A nanobody against the Rhodomicrobium anti-anti-sigma factor

The surface covered by the nanobody lay near the N terminus of the Rhodomicrobium anti-anti-sigma factor (antagonist of RsbW). It comprised a short strand, one face of a helix carrying exposed glutamates, and the hydrophobic side chains between them. All structures and binding effects were computed with a model, and none was measured.

Target sequence: MTSTDAKTLELPGTLDIRTVPELKESLVAMLAVSPDLRVIGSDVAIATTPGLQLLMSAACSAEKQGGSLVLVDPSQTLQAAFTDIGCSSLITDWSKADG

Starting nanobody sequence: QVQLQESGGGLVQAGSSLRLACAATGSTSGITAMGWYRQAPGKQRGMVAIIVRFVDDLYADSVKGRFTISRDNAKNTVYLQMNSLKPEDTATYYCHAREYDRYSYDGYAYDYWGQGTQVTVSS

The predicted pose of the binder on its target:
Amino acid sequence: MTSTDAKTLELPGTLDIRTVPELKESLVAMLAVSPDLRVIGSDVAIATTPGLQLLMSAACSAEKQGGSLVLVDPSQTLQAAFTDIGCSSLITDWSKADG
Amino acid sequence: QVQLQESGGGLVQAGSSLRLACAATGSTSGITAMGWYRQAPGKQRGMVAIIVRFVDDLYADSVKGRFTISRDNAKNTVYLQMNSLKPEDTATYYCHAREYDRYSYDGYAYDYWGQGTQVTVSS
Repeated sequence: MTSTDAKTLELPGTLDIRTVPELKESLVAMLAVSPDLRVIGSDVAIATTPGLQLLMSAACSAEKQGGSLVLVDPSQTLQAAFTDIGCSSLITDWSKADG
Repeated sequence: QVQLQESGGGLVQAGSSLRLACAATGSTSGITAMGWYRQAPGKQRGMVAIIVRFVDDLYADSVKGRFTISRDNAKNTVYLQMNSLKPEDTATYYCHAREYDRYSYDGYAYDYWGQGTQVTVSS
């Protein structure tokens, strides 16, 4: 119950090979200060497999530290991308992780 | 290659302010994160403040509200404004930069550190 200082990452409009490295660095830095990740997905207009894999990896890393990833306001594009790879349940799970 | 030069450390009394600066030179276009870490005697090096993309600046809980990190992109310089200094802030402060190798998708990254600048806060 330490969510008062949880940091929020705002996903860019494009999740692909060109943005994933910088996103990864930011998520790693966030995990260094808190095991809980709060990620806003409302701006995502293009999402490719590297971006989806990064989010799944970040959620796993948060759980290993005793926390969780919460995904806030995922765009329709982001939801469709996870559905396309058979992982729509992750969107649901992440929406309620710290609820 | 990236080279980091720190400045602004010193000996001050509790309650005082200091401003640290770290100028990055060299091939800086690949830097994805910059920030400040500190190490007190007998302790491990710990994060103080970091500027990364896509999230508000990150701070250690012990400095939140007292320290402010900022960046001057034109000068490739990051600053740490340290207000209301306490004896517990006494440490060597290190500038850090992280560079992503865009030709390596395996997550190869390079870390660059300054030589450190001493901050001593007397009671």

Residues were numbered sequentially along each chain, without an antibody numbering scheme. Every substitution was in the binder, and each mutant was built on and compared with the running best, initially the starting design.

R53Y replaced a CDR2 arginine that formed a salt bridge with target E22 and a backbone hydrogen bond to S26. With this substitution included, the binder was predicted to underperform the running best by far. No reliable complex was obtained, probably because a neutral, rigid ring could not reproduce the charge pairing.

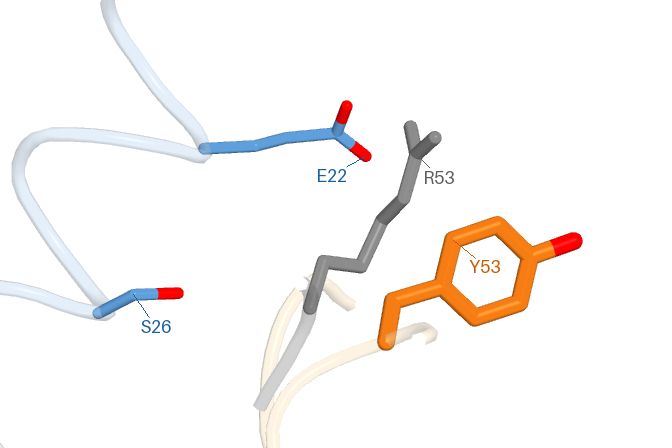
R53Y overlaid on the earlier pose, with the old side chain in gray, the new one in orange and target E22 and S26 in blue. Only one of the repeated predictions is pictured each time, with dashes for its possible hydrogen bonds; only those that persist from model to model count as bonds in the text.

R53K altered the same partner of target E22, alongside G107F at a CDR3 glycine with no stable target contact. Predicted binding deteriorated sharply, and the pose was uncertain. Lysine kept the charge but lacked arginine's hydrogen-bonding geometry, while phenylalanine added bulk to the loop; either could have been responsible.

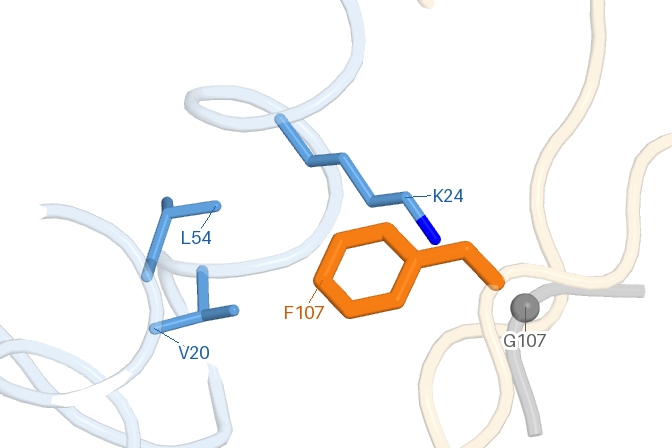
G107F overlaid on the earlier pose, with target V20, K24 and L54.

Another mutant combined R53K, again at the E22 salt bridge, with D56E and R102F. Binder D56 in CDR2 had grazed target T8, and R102 in CDR3 had no lasting contact. This binder was expected to bind far less avidly than the running best and could not be placed reliably. The recurring loss of R53 suggested that charge alone was insufficient, although lysine was not tested by itself.

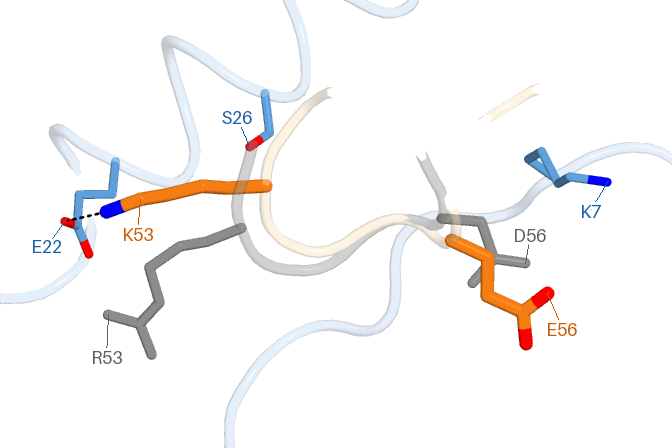
R53K and D56E, with target K7, E22 and S26.

F54Y and V55A, both in CDR2, were combined with R102F, which lay outside the contacts. F54 had nestled among target L9, P12, E22 and L23 and hydrogen-bonded to E10 through the backbone, while V55 had touched T8, L9 and M30. The set was a predicted loss for binding. Without a dependable pose, the cause could not be assigned.

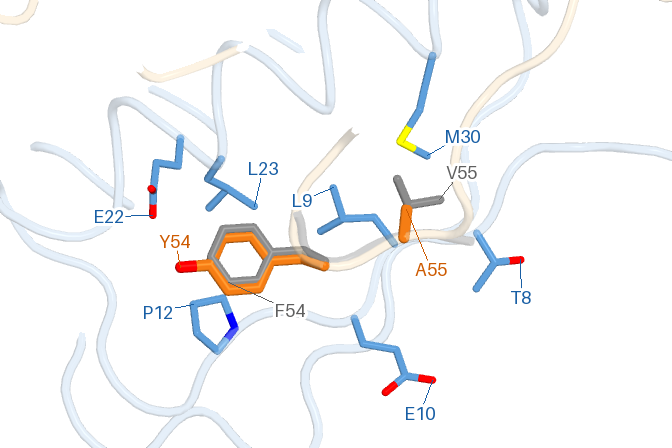
F54Y and V55A, with target T8, L9, E10, P12, E22, L23 and M30.

T32S, V55A and Y100R changed a residue in each CDR. T32 had rested on target E22, V55 on T8, L9 and M30, and Y100 on P21. With these included, the binder was predicted to outbind the running best, and all were carried forward. S32 hydrogen-bonded to target E25, A55 retained contact with L9, and R100 lay against P21 while forming a salt bridge with E25. Fuller engagement of this glutamate plausibly explained the gain, though no substitution was isolated.

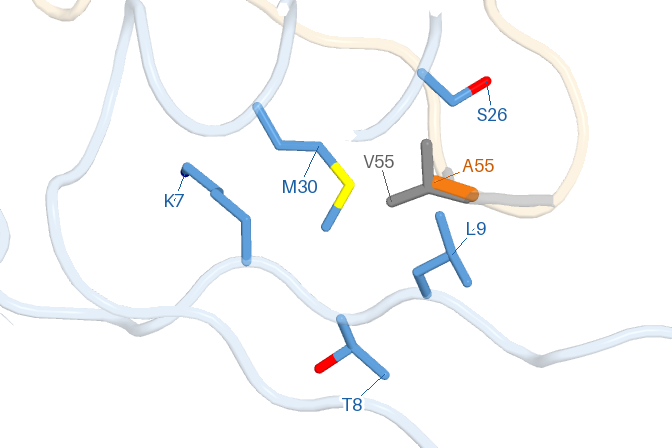
V55A, with target K7, T8, L9, S26 and M30.

Y105H replaced a CDR3 tyrosine that leaned on target I17. Predicted binding held steady, and the running best was retained. Histidine made no persistent contact, while binder S32 picked up packing against target E22. The I17 contact therefore appeared to contribute little.

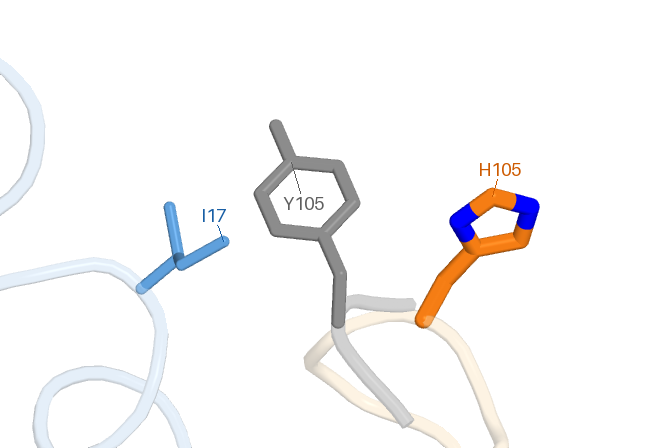
Y105H, with target I17.

F54Y was paired with D56E, changing the ring seated among target L9, P12, E22 and L23 and the aspartate that skimmed T8. This mutant was expected to bind more avidly and became the running best. Y54 preserved the ring's packing and the backbone bond to E10, and added a hydrogen bond to E22. E56 lay against K7 and hydrogen-bonded to the T8 backbone, partly through its own main chain, probably securing CDR2 along the target strand. Both substitutions had appeared in poorer mutants, so their earlier companions or background had likely mattered.

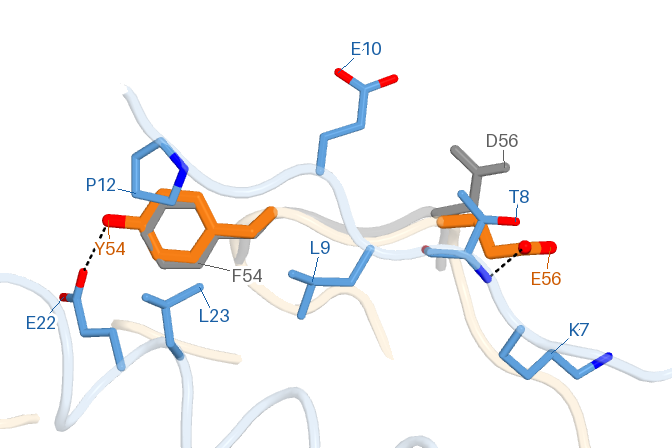
F54Y and D56E, with target K7, T8, L9, E10, P12, E22 and L23.

S32Y, Y54S and R98A were introduced together. S32 had hydrogen-bonded to target E25, Y54 had filled the space between strand and helix, and R98 in CDR3 had formed a salt bridge with E25. The combination was a large predicted loss for binding, with no credible pose. Crowding at binder position 32, a cavity at 54 and the missing charge at 98 were all possible causes.

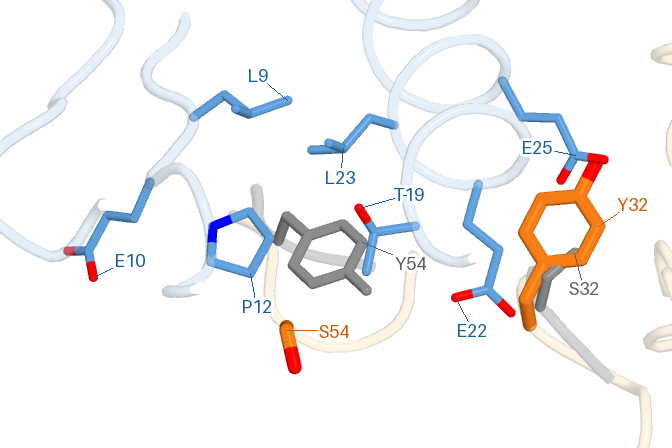
Y54S and S32Y overlaid on the earlier pose, with target L9, E10, P12, T19, E22, L23 and E25.

Y54L alone exchanged the ring contacting target L9, P12, E22 and L23 for a branched aliphatic side chain. The binder carrying it was predicted to fall far short of the running best and had no well-defined pose. Because phenylalanine had also occupied this site, the missing hydroxyl seemed an insufficient explanation. The pocket apparently required the size and flatness of an aromatic ring as well as hydrophobicity.

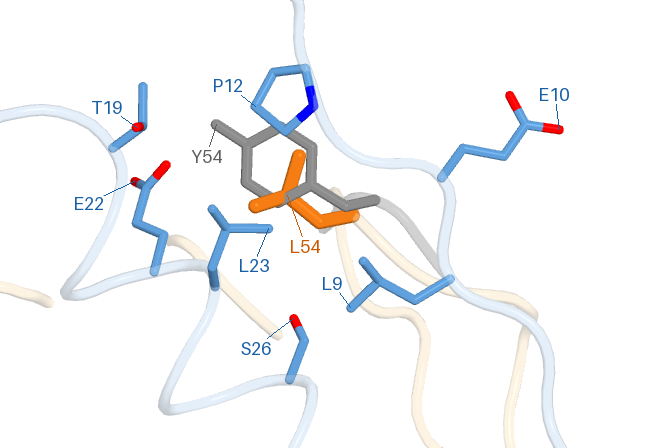
Y54L overlaid on the earlier pose, with target L9, E10, P12, T19, E22, L23 and S26.

A55G, L58W and R100H altered residues that touched, respectively, target L9 and M30; K7, A29 and M30; and P21 and E25. Modelled binding deteriorated severely, and no trustworthy complex emerged. Glycine may have loosened CDR2, tryptophan may have been too large against the helix, and a mostly neutral histidine was unlikely to sustain the E25 salt bridge.

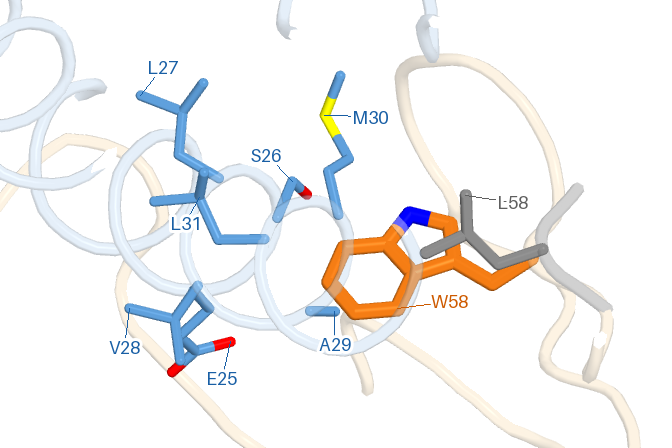
L58W overlaid on the earlier pose, with the target helix from E25 to L31.

S32Y and E56W placed large aromatics where serine had contacted target E22 and E25 and glutamate had contacted K7 and T8. The mutant was expected to bind much less avidly than the running best, and its placement was unresolved. Either ring might have disrupted a close polar contact.

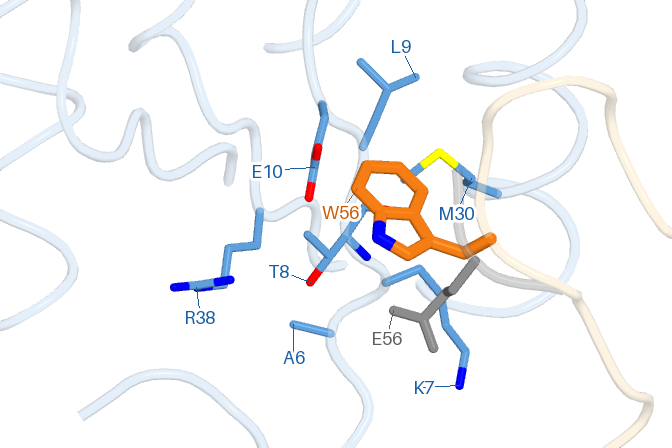
E56W overlaid on the earlier pose, with target A6 to E10, M30 and R38.

Y54N, R98H and Y105F changed the ring beside target L9 and L23, an arginine paired with E25, and the tyrosine on I17. Together they were a major predicted loss for binding and gave no convincing pose. Since binder position 105 had tolerated histidine, the lost ring at 54 and the lost charge at 98 were the likelier causes.

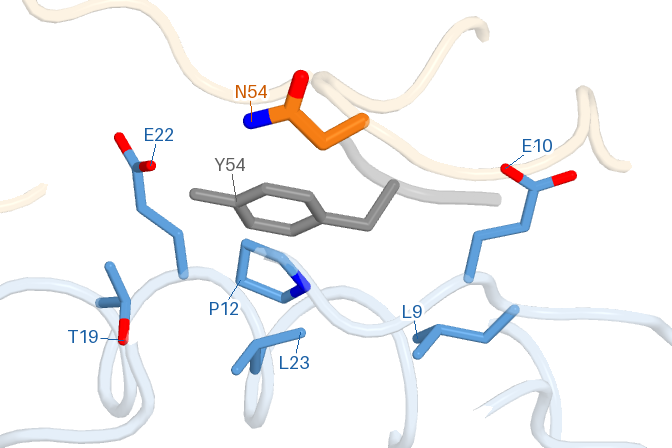
Y54N overlaid on the earlier pose, with target L9, E10, P12, T19, E22 and L23.

S32G removed the hydroxyl near target E25, while Y54L again replaced the ring between L9 and E22. With both included, the binder was predicted to trail the running best badly, and no firm pose was found. Y54L alone had done likewise, so little could be inferred about glycine.

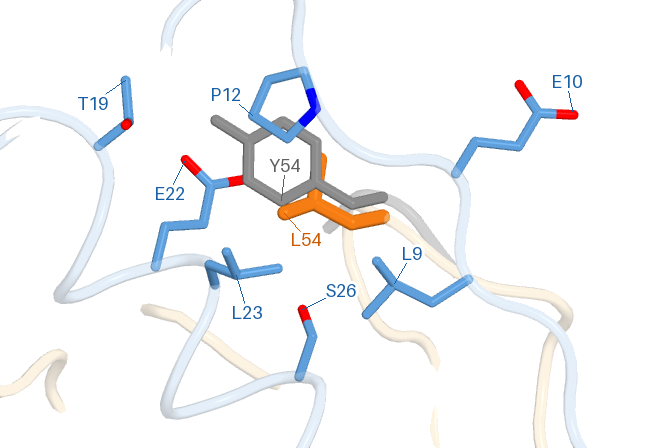
Y54L, with target L9, E10, P12, T19, E22, L23 and S26.

E99Q neutralized a CDR3 glutamate that had no consistent target contact. Predicted binding improved, and this mutant became the running best. Q99 made no consistent contact either, so contacts did not explain the gain. Removing a negative charge between binder R98 and R100 may have eased their approach to the acidic helix.

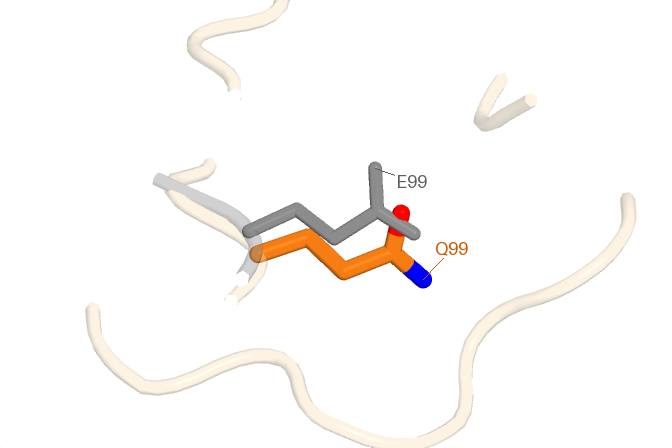
E99Q, with no target residue close enough to be drawn.

V52P, Y54A and E56D all fell in CDR2, where V52 had touched target S26, Y54 had occupied the pocket and E56 had followed K7 and T8. This mutant was expected to bind far less avidly and could not be positioned with confidence. Loss of the ring might have sufficed, although proline could also have distorted the loop and aspartate had less reach.

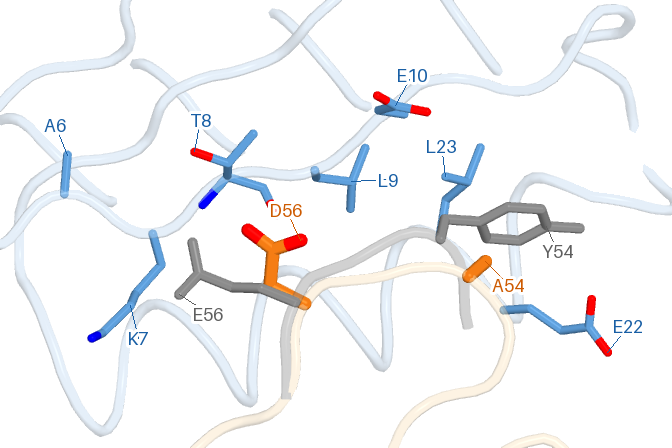
Y54A and E56D overlaid on the earlier pose, with target A6 to E10, E22 and L23.

R53Q and Y54Q replaced neighbouring residues that bound target E22 through a salt bridge and a hydrogen bond, respectively. The pair was a large predicted loss for binding, again without a reliable complex. Glutamine could form hydrogen bonds, but presumably substituted for neither the charge nor the aromatic packing.

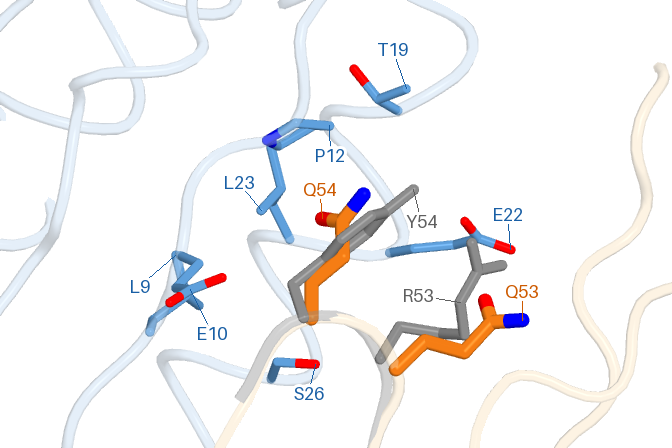
Y54Q and R53Q overlaid on the earlier pose, with target L9, E10, P12, T19, E22, L23 and S26.

Y105N and A109L changed CDR3, where Y105 by then lacked a stable contact and A109 only brushed target E25. With these included, the binder was predicted to underperform the running best by a wide margin. N105 grazed I17 and L109 pressed on E25, while binder R100 lost its packing and salt bridge with E25 and Y54 lost its hydrogen bond to E22. Leucine may have displaced the arginine, although its effect was not separated from that of Y105N.

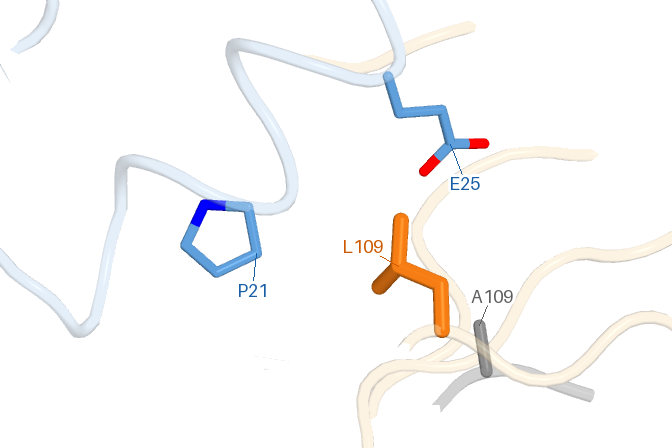
A109L, with target P21 and E25.

The best design overall carried T32S, F54Y, V55A, D56E, E99Q and Y100R. It was predicted to bind far better than the starting nanobody, with a confidently modelled interface.

Final nanobody sequence: QVQLQESGGGLVQAGSSLRLACAATGSTSGISAMGWYRQAPGKQRGMVAIIVRYAEDLYADSVKGRFTISRDNAKNTVYLQMNSLKPEDTATYYCHARQRDRYSYDGYAYDYWGQGTQVTVSS

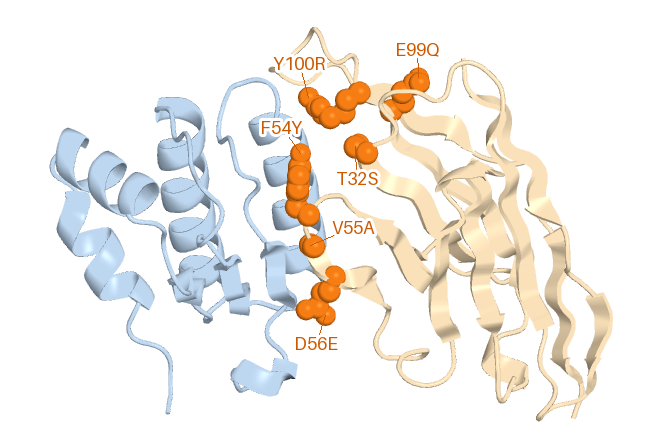
The final complex, with the target in pale blue, the binder in pale orange and side chains differing from the start as orange spheres.

The predictions favored an interface centred on CDR2. Binder position 54 called for an aromatic ring among target L9, P12, E22 and L23, with tyrosine also hydrogen-bonding to E22, and position 53 for an arginine paired with E22. Backbone bonds from Y54 and E56 held the target strand, while the modest hydrophobic side chains V52, A55 and L58 covered S26, L9, A29 and M30. Target E25 was best served by arginines at binder positions 98 and 100 and a serine at 32, with neutral glutamine preferred to glutamate at 99. The predictions argued most directly against leucine at 54 and tyrosine at 53. On the weaker evidence of combined substitutions, they also disfavored other non-aromatic residues at 54, removal of the interface arginines, and added bulk at 32, 56, 58 or 109.